User: A phenylalanine on a helix, surrounded in sequence by lysines and glutamates, stands out at this site on the TRUD domain of Helicobacter pylori tRNA pseudouridine synthase D.

The target is: GMPNYFGPQRFGKFNDNHQEGLKILQNQTKFAHQKLNAFLISSYQSYLFNALLSKRLEISKIISAFSVKENLEFFKQKNLNINPNTLKALKNQAHPFKILEGDVMRHYPYGKFFDALELEKESERFLKKEAAPTGLLDGKKALYAKNLSLEIEKEFQHNLLSSHAKTLGSRRFFWV

The starting 64-residue minibinder is: MSYYEQYQKALSDLRKFFESLAKERGLDNILEALAKLDPRSPSYEKSLFAIMRELFRQIMEQEQ

Modelled complex:
């Protein structure tokens, strides 16, 4: 499996579709074709997802590479609350992408979303390719994570996007 | 953007975070070590994480 980034075609030849999408949300620009406007806004949504995925990969690498004590310091400096027993359990997840408290899971390939309650069990399902954690596609009526997962996810939310009438929120698998 | 490019961006953001933290704590030796890293080096990630380990060791000593 591999991280489920949106590819470069989403962002255009000049890697700037998401910047245009943000300008549309801010009422700084608007094109005549409604489908173009919607695509550009969705590019900004996709950009935020890619940034969230990169942050989660970073955190997973740090959990794996460093001791519990070192991880406590890292999370402290990030202003994220975590305790030693939680870190030990996260390190024990065999999958390289760590499922965090409050993650929203989804069964492959088109299952319903559900909360990650028993993280060890959900990590085993993830190894078996039965389910995976998901990341936010912010928009109207978006399904948000909880707890630690939400504290990380908040950085990648945008109120102009979540209040936009024509952009529905969703979630995307972090891993495929 | 490819997985490699996205991950390298994440490493770059992490390096900037460590630079900011080291500057805040007055850890000039950490700043010098970070400045010498070459993102193109095959050992870049390993070296970055080694410096991060030392940064947090020094912060923990300052607080204890």
């Amino acid at each position: 499996g591999m991280p489920n980034y949106f590819g470069p075609q989403r962002f255009g030849k000049f890697n700037d579709n998401h910047q245009e999408g943000l300008k549309i949300l801010q009422n700084q620009t608007k094109f005549a074709h409604q489908k173009l406007n919607a695509f550009l806004i969705s590019s900004y949504q996709s950009y935020l997802f890619n940034a969230l995925l990169s942050k989660r990969l970073e955190i997973s690498k740090i959990i794996s590479a460093f001791s519990v004590k070192e991880n406590l310091e890292f999370f402290k400096q990030k202003n994220l609350n975590i305790n030693p027993n939680t870190l030990k359990a996260l390190k024990n997840q065999a999958h390289p992408f760590k499922i965090l408290e409050g993650d929203v899971m989804r069964h492959y390939p088109y299952g319903k979303f559900f909360d990650a309650l028993e993280l060890e069990k959900e990590s085993e399902r993830f190894l078996k390719k039965e389910a995976a954690p998901t990341g936010l596609l912010d928009g109207k009526k978006a399904l948000y994570a909880k707890n630690l997962s939400l504290e990380i996810e908040k950085e990648f939310q945008h109120n102009l996007l979540s209040s936009h009438a024509k952009t529905l929120g969703s979630r995307r698998f972090f891993w495929v | 953007m490819s997985y490699y490019e996205q991950y390298q961006k994440a490493l770059s953001d992490l390096r900037k975070f460590f630079e900011s933290l080291a500057k805040e704590r007055g850890l000039d030796n950490i700043l010098e070590a970070l400045a010498k890293l070459d993102p193109r080096s095959p050992s870049y990630e390993k070296s970055l994480f080694a410096i991060m380990r030392e940064l947090f060791r020094q912060i923990m000593e300052q607080e204890q």

What kind of evidence do we have?

Advisor: Every structure and outcome here is a computational prediction, with no assay behind it.

User: Each variant builds on the best design so far, the parent sequence. Say we put Q6A and R53Y into the binder. Gain, loss, or no real change?

Advisor: A predicted loss, so neither is kept. Helix 1 gives up an amide and helix 3 a positive charge, but neither design has a reliable pose to explain the result.

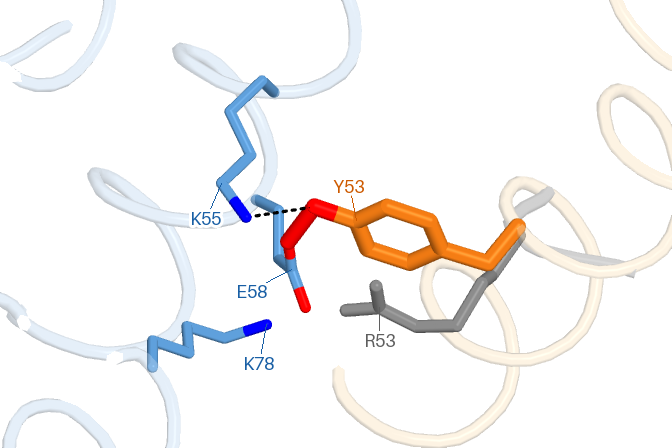
R53Y near target Lys55, Glu58 and Lys78, with the old binder overlaid on the new pose, the old side chain gray, the new one orange and target residues blue. The close-ups each come from a single predicted structure, whose polar contacts are dashed; only those that persist from model to model count as bonds in the text.

User: Does the variant with M52V and I59R outperform the parent sequence?

Advisor: No, it is predicted to do slightly worse and is dropped. Helix 3 gets a shorter, branched residue at 52 and a charge at 59. With neither design confidently placed, the cause is unclear.

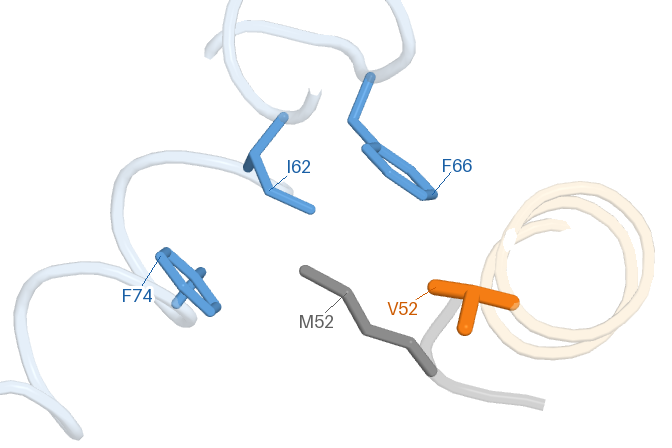
M52V beside target Ile62, Phe66 and Phe74.

User: If we make L14W, do we lose affinity?

Advisor: Yes, predicted affinity falls, so Leu14 stays in helix 1. Tryptophan is much bulkier, but there is no dependable pose to show whether size is the problem.

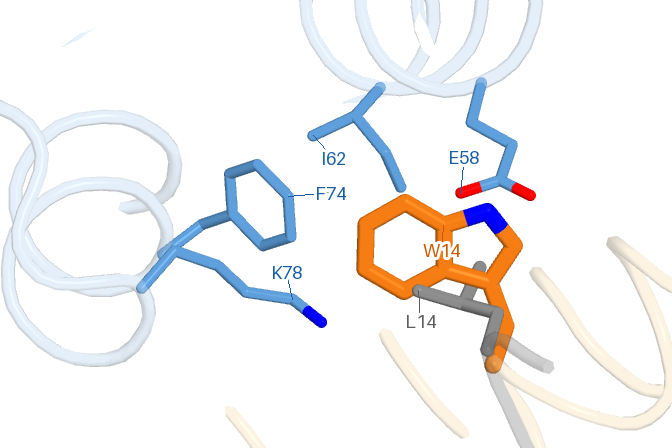
L14W with target Glu58, Ile62, Phe74 and Lys78.

User: Say we introduce Y3F. What happens to binding?

Advisor: No real change is predicted, and Tyr3 remains. Removing this hydroxyl from helix 1 leaves the binder's placement uncertain.

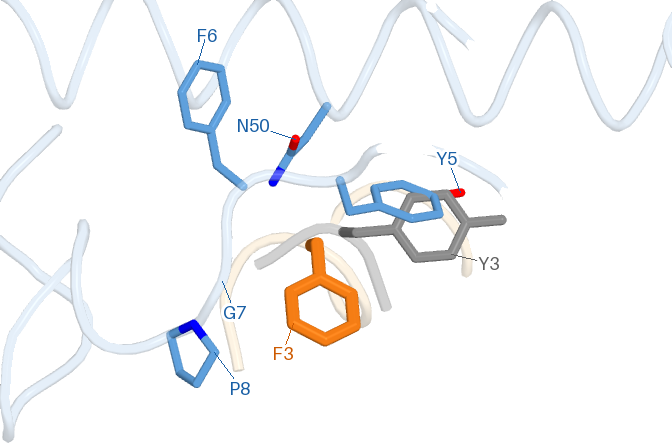
Y3F near target Tyr5, Pro8 and Asn50, with the old binder overlaid on the new pose.

User: Is it fair to say M1W beats the parent sequence?

Advisor: Yes, it is predicted to bind better, and it is carried forward. With Met1 the binder has no settled position. Now it has one, with Trp1, in the terminal loop, resting against target Pro8 and Phe11. The broad indole plausibly provides a foothold on those nonpolar rings.

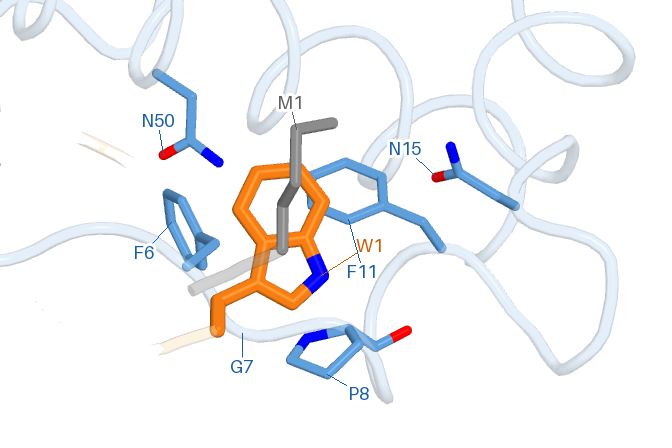
M1W beside target Pro8, Phe11 and Asn15.

User: If we add Q6F, does affinity drop?

Advisor: No, predicted affinity rises greatly, and Phe6 joins the parent sequence. In helix 1, Gln6 touches only target Tyr5. Phe6 also reaches target Phe11, Tyr47 and Asn50, and the backbones of binder Phe6 and Tyr7 both hydrogen-bond to target Ser54. A ring suits this aromatic cluster, though the gain may also come from replacing a long, flexible amide that fits poorly.

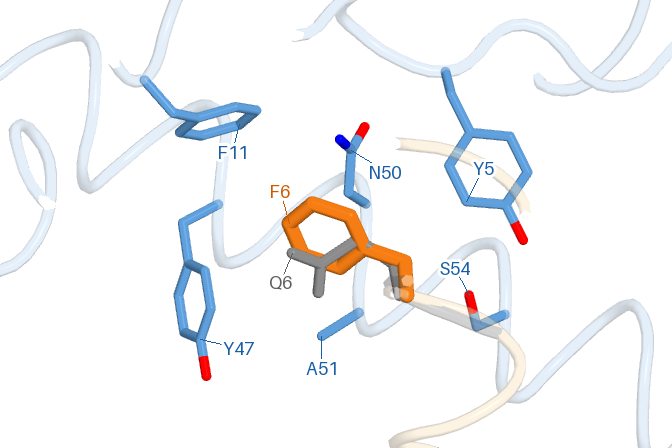
Q6F among target Tyr5, Phe11, Tyr47, Asn50 and Ser54, with the old binder overlaid on the new pose.

User: Suppose we then make F6S. Gain, loss, or neither?

Advisor: Neither, by prediction, so Phe6 stays. Ser6 gives up the aromatic contacts but hydrogen-bonds to target Ser54 and the Asn50 backbone. Binder Trp1 gains hydrogen bonds to target His18 and Asn50, while binder Asp13 approaches the like-charged target Glu155. Polar bonds seem able to stand in for ring packing here.

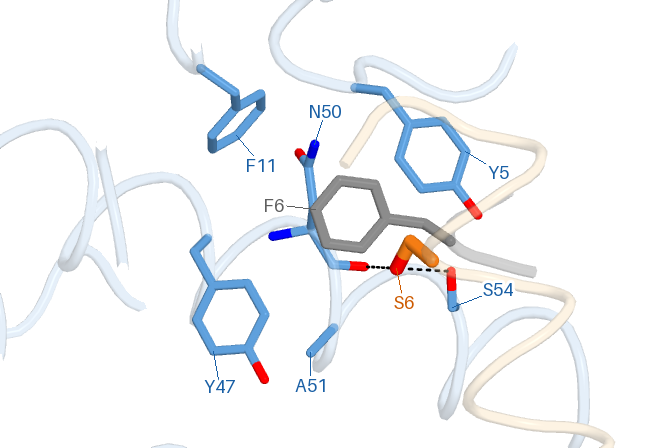
F6S with target Tyr5, Phe11, Tyr47, Asn50 and Ser54.

User: Does W1M together with R15Y outperform the parent sequence?

Advisor: Yes, modelled binding improves, and both changes are kept. In the parent sequence, Trp1 lies against target Asn15. Met1 keeps that contact, adds a hydrogen bond to it through its own backbone, and reaches target Tyr47. Position 15, in binder helix 1, makes no lasting target contact as either arginine or tyrosine. Flexible methionine may fit better now that Phe6 is present, but neither change can be credited alone.

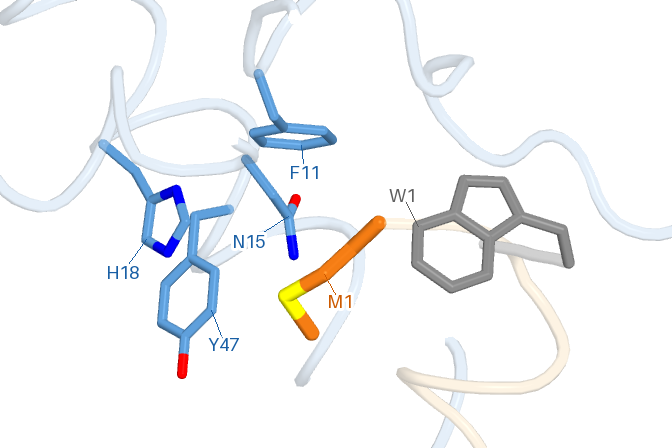
W1M near target Phe11, Asn15, His18 and Tyr47, with the old binder overlaid on the new pose.

User: Would F6T cost us affinity?

Advisor: No, predicted affinity holds about level, and the parent sequence stands. Thr6 loses the ring's contacts with target Tyr5 and Phe11, sits against Tyr47, Asn50 and Ala51, and hydrogen-bonds to Ser54 and the Asn50 backbone. Binder Met1 loses its contacts, but binder Ser2 meets target Phe11, and binder Glu5 and Tyr7 hydrogen-bond to target Asn15 and Lys61, respectively. The trades appear to cancel.

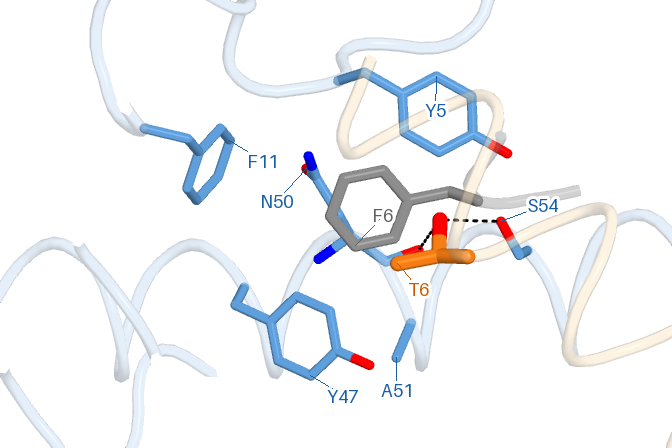
F6T beside target Tyr47, Asn50, Ala51 and Ser54.

User: Say we engineer in Y7E. Does binding move either way?

Advisor: No real change is expected, and Tyr7 is retained. From helix 1 it lies along target Ser54, Leu57, Glu58 and Lys61, with a backbone hydrogen bond to Ser54. Glu7 only grazes target Tyr5 and Ser54, and binder Leu14 parts from target Phe74. The contacts do not explain why this costs so little.

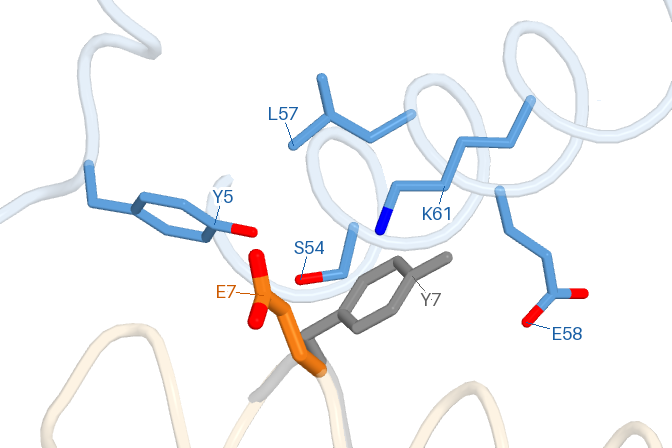
Y7E with target Tyr5, Ser54, Leu57, Glu58 and Lys61.

User: Is the variant with G26N and M52H better than the parent sequence?

Advisor: No, it is predicted to be far worse and is discarded. Met52, in helix 3, nestles against target Ile62, Phe66 and Phe74, while binder Gly26 sits in a loop without steady target contact. The variant has no reliable pose. Polar histidine may suit that greasy patch badly, or the loop may need glycine's flexibility.

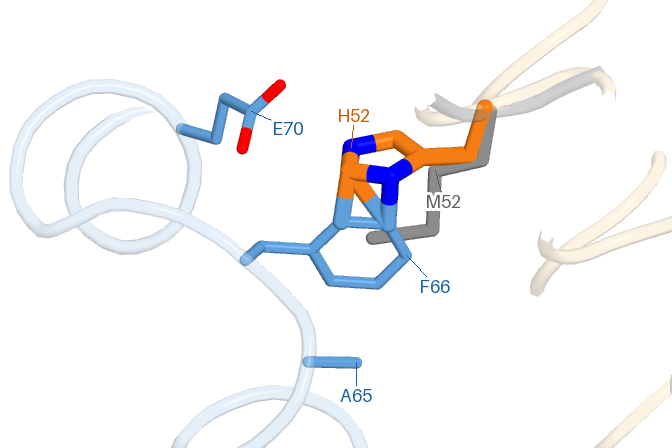
M52H near target Ala65, Phe66 and Glu70, with the old binder overlaid on the new pose.

User: If we make M52Q alone, do we lose affinity?

Advisor: Yes, predicted affinity falls steeply, so Met52 stays. Where methionine fits against target Ile62, Phe66 and Phe74, glutamine leaves the whole binder without a confident placement. The two are similar in length, which suggests the trouble is burying an amide among side chains that cannot satisfy its hydrogen bonds.

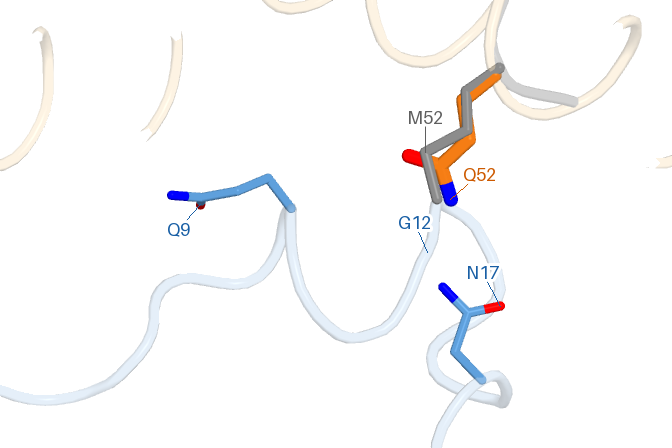
M52Q near target Gln9, Gly12 and Asn17, with the old binder overlaid on the new pose.

User: Say we revisit F6S, now with Met1 and Tyr15 in the binder. Gain, loss, or no real change?

Advisor: No real change in predicted binding, and Phe6 remains. Ser6 still touches target Tyr5 and exchanges the ring's other packing for hydrogen bonds to target Ser54 and the Asn50 backbone. Binder Met1 lets go of target Asn15 and Tyr47, while binder Ser2 touches target Gly7 and hydrogen-bonds to Asn50 and the backbone of the target's own Phe6. Again, a small hydroxyl residue and a rearranged terminus seem to compensate.

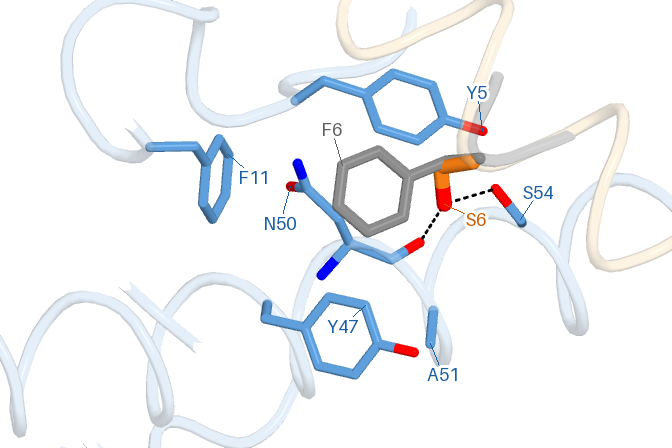
F6S among target Tyr5, Tyr47, Asn50 and Ser54.

User: Does F18L outperform the parent sequence?

Advisor: Yes, computed binding improves, and Leu18 is adopted. Phe18, in helix 1, touches target Phe74, whereas Leu18 makes no persistent target contact. Binder Leu14 also leaves Phe74, and binder Phe17 takes up contact with it. The smaller residue may let its neighbour's ring settle there more favorably.

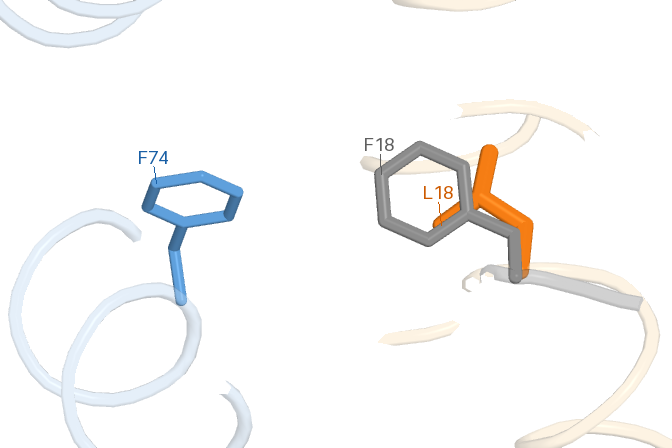
F18L beside target Phe74.

User: If we make F17E, does affinity suffer?

Advisor: Yes, predicted affinity falls, and Phe17 is kept. Its ring extends from helix 1 to target Phe74, Gln77 and Lys78, while Glu17 offers only a salt bridge to Lys78. Binder Phe6 also loses its backbone hydrogen bond to target Ser54, although binder Asp13 moves away from the like charge of target Glu155. The ion pair apparently cannot repay the lost packing.

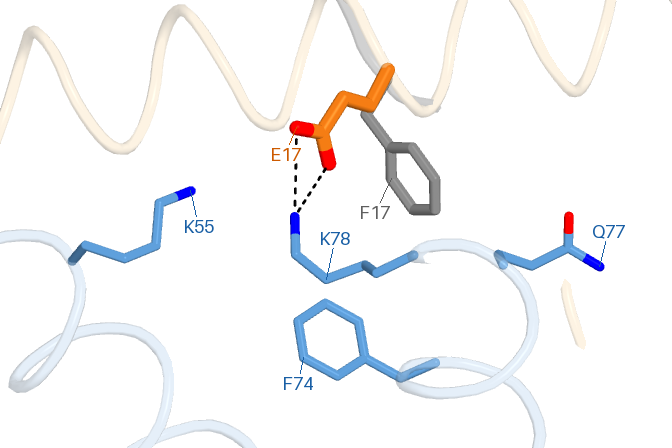
F17E with target Phe74, Gln77 and Lys78.

User: Which design comes out best overall?

Advisor: The one carrying Q6F, R15Y and F18L, with position 1 back to methionine. It has a confidently modelled interface and is predicted to bind far better than the start.

Its sequence is: MSYYEFYQKALSDLYKFLESLAKERGLDNILEALAKLDPRSPSYEKSLFAIMRELFRQIMEQEQ

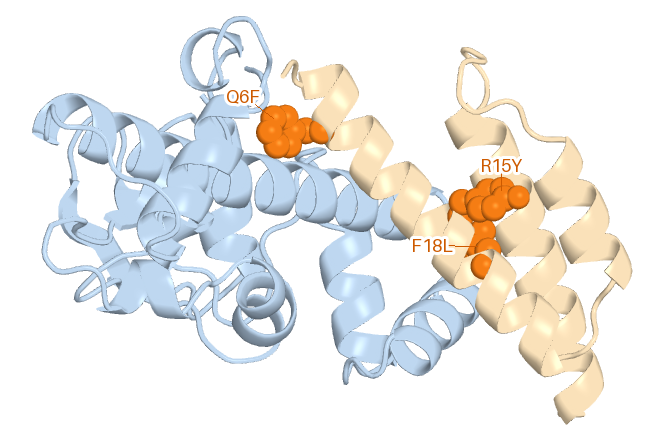
The whole final complex, with the target pale blue, the binder pale orange and side chains that differ from the start as orange spheres.

User: So what does this target want from a binder?

Advisor: The predictions favor nonpolar cover for the patch around target Phe74, Ile62 and Phe66. Binder Met52 and Phe17 have the clearest support, and leucine is preferred to phenylalanine at 18. Binder Phe49 and Phe56 extend that cover, and binder Glu45, Arg53 and Glu63 form salt bridges to target Lys61, Glu70 and Lys76, respectively, though no variant isolates these contributions.

Around target Tyr47, Asn50 and Ser54, the predictions favor phenylalanine over glutamine at binder position 6, with hydrogen-bonding serine or threonine doing about as well as the ring. The preference at position 1 may depend on the rest of the binder, and position 7 tolerates glutamate despite tyrosine's broad contacts. Above all, the predictions argue against polar replacements on the Phe74 patch, such as glutamine at 52 or glutamate at 17, even when a salt bridge comes in return.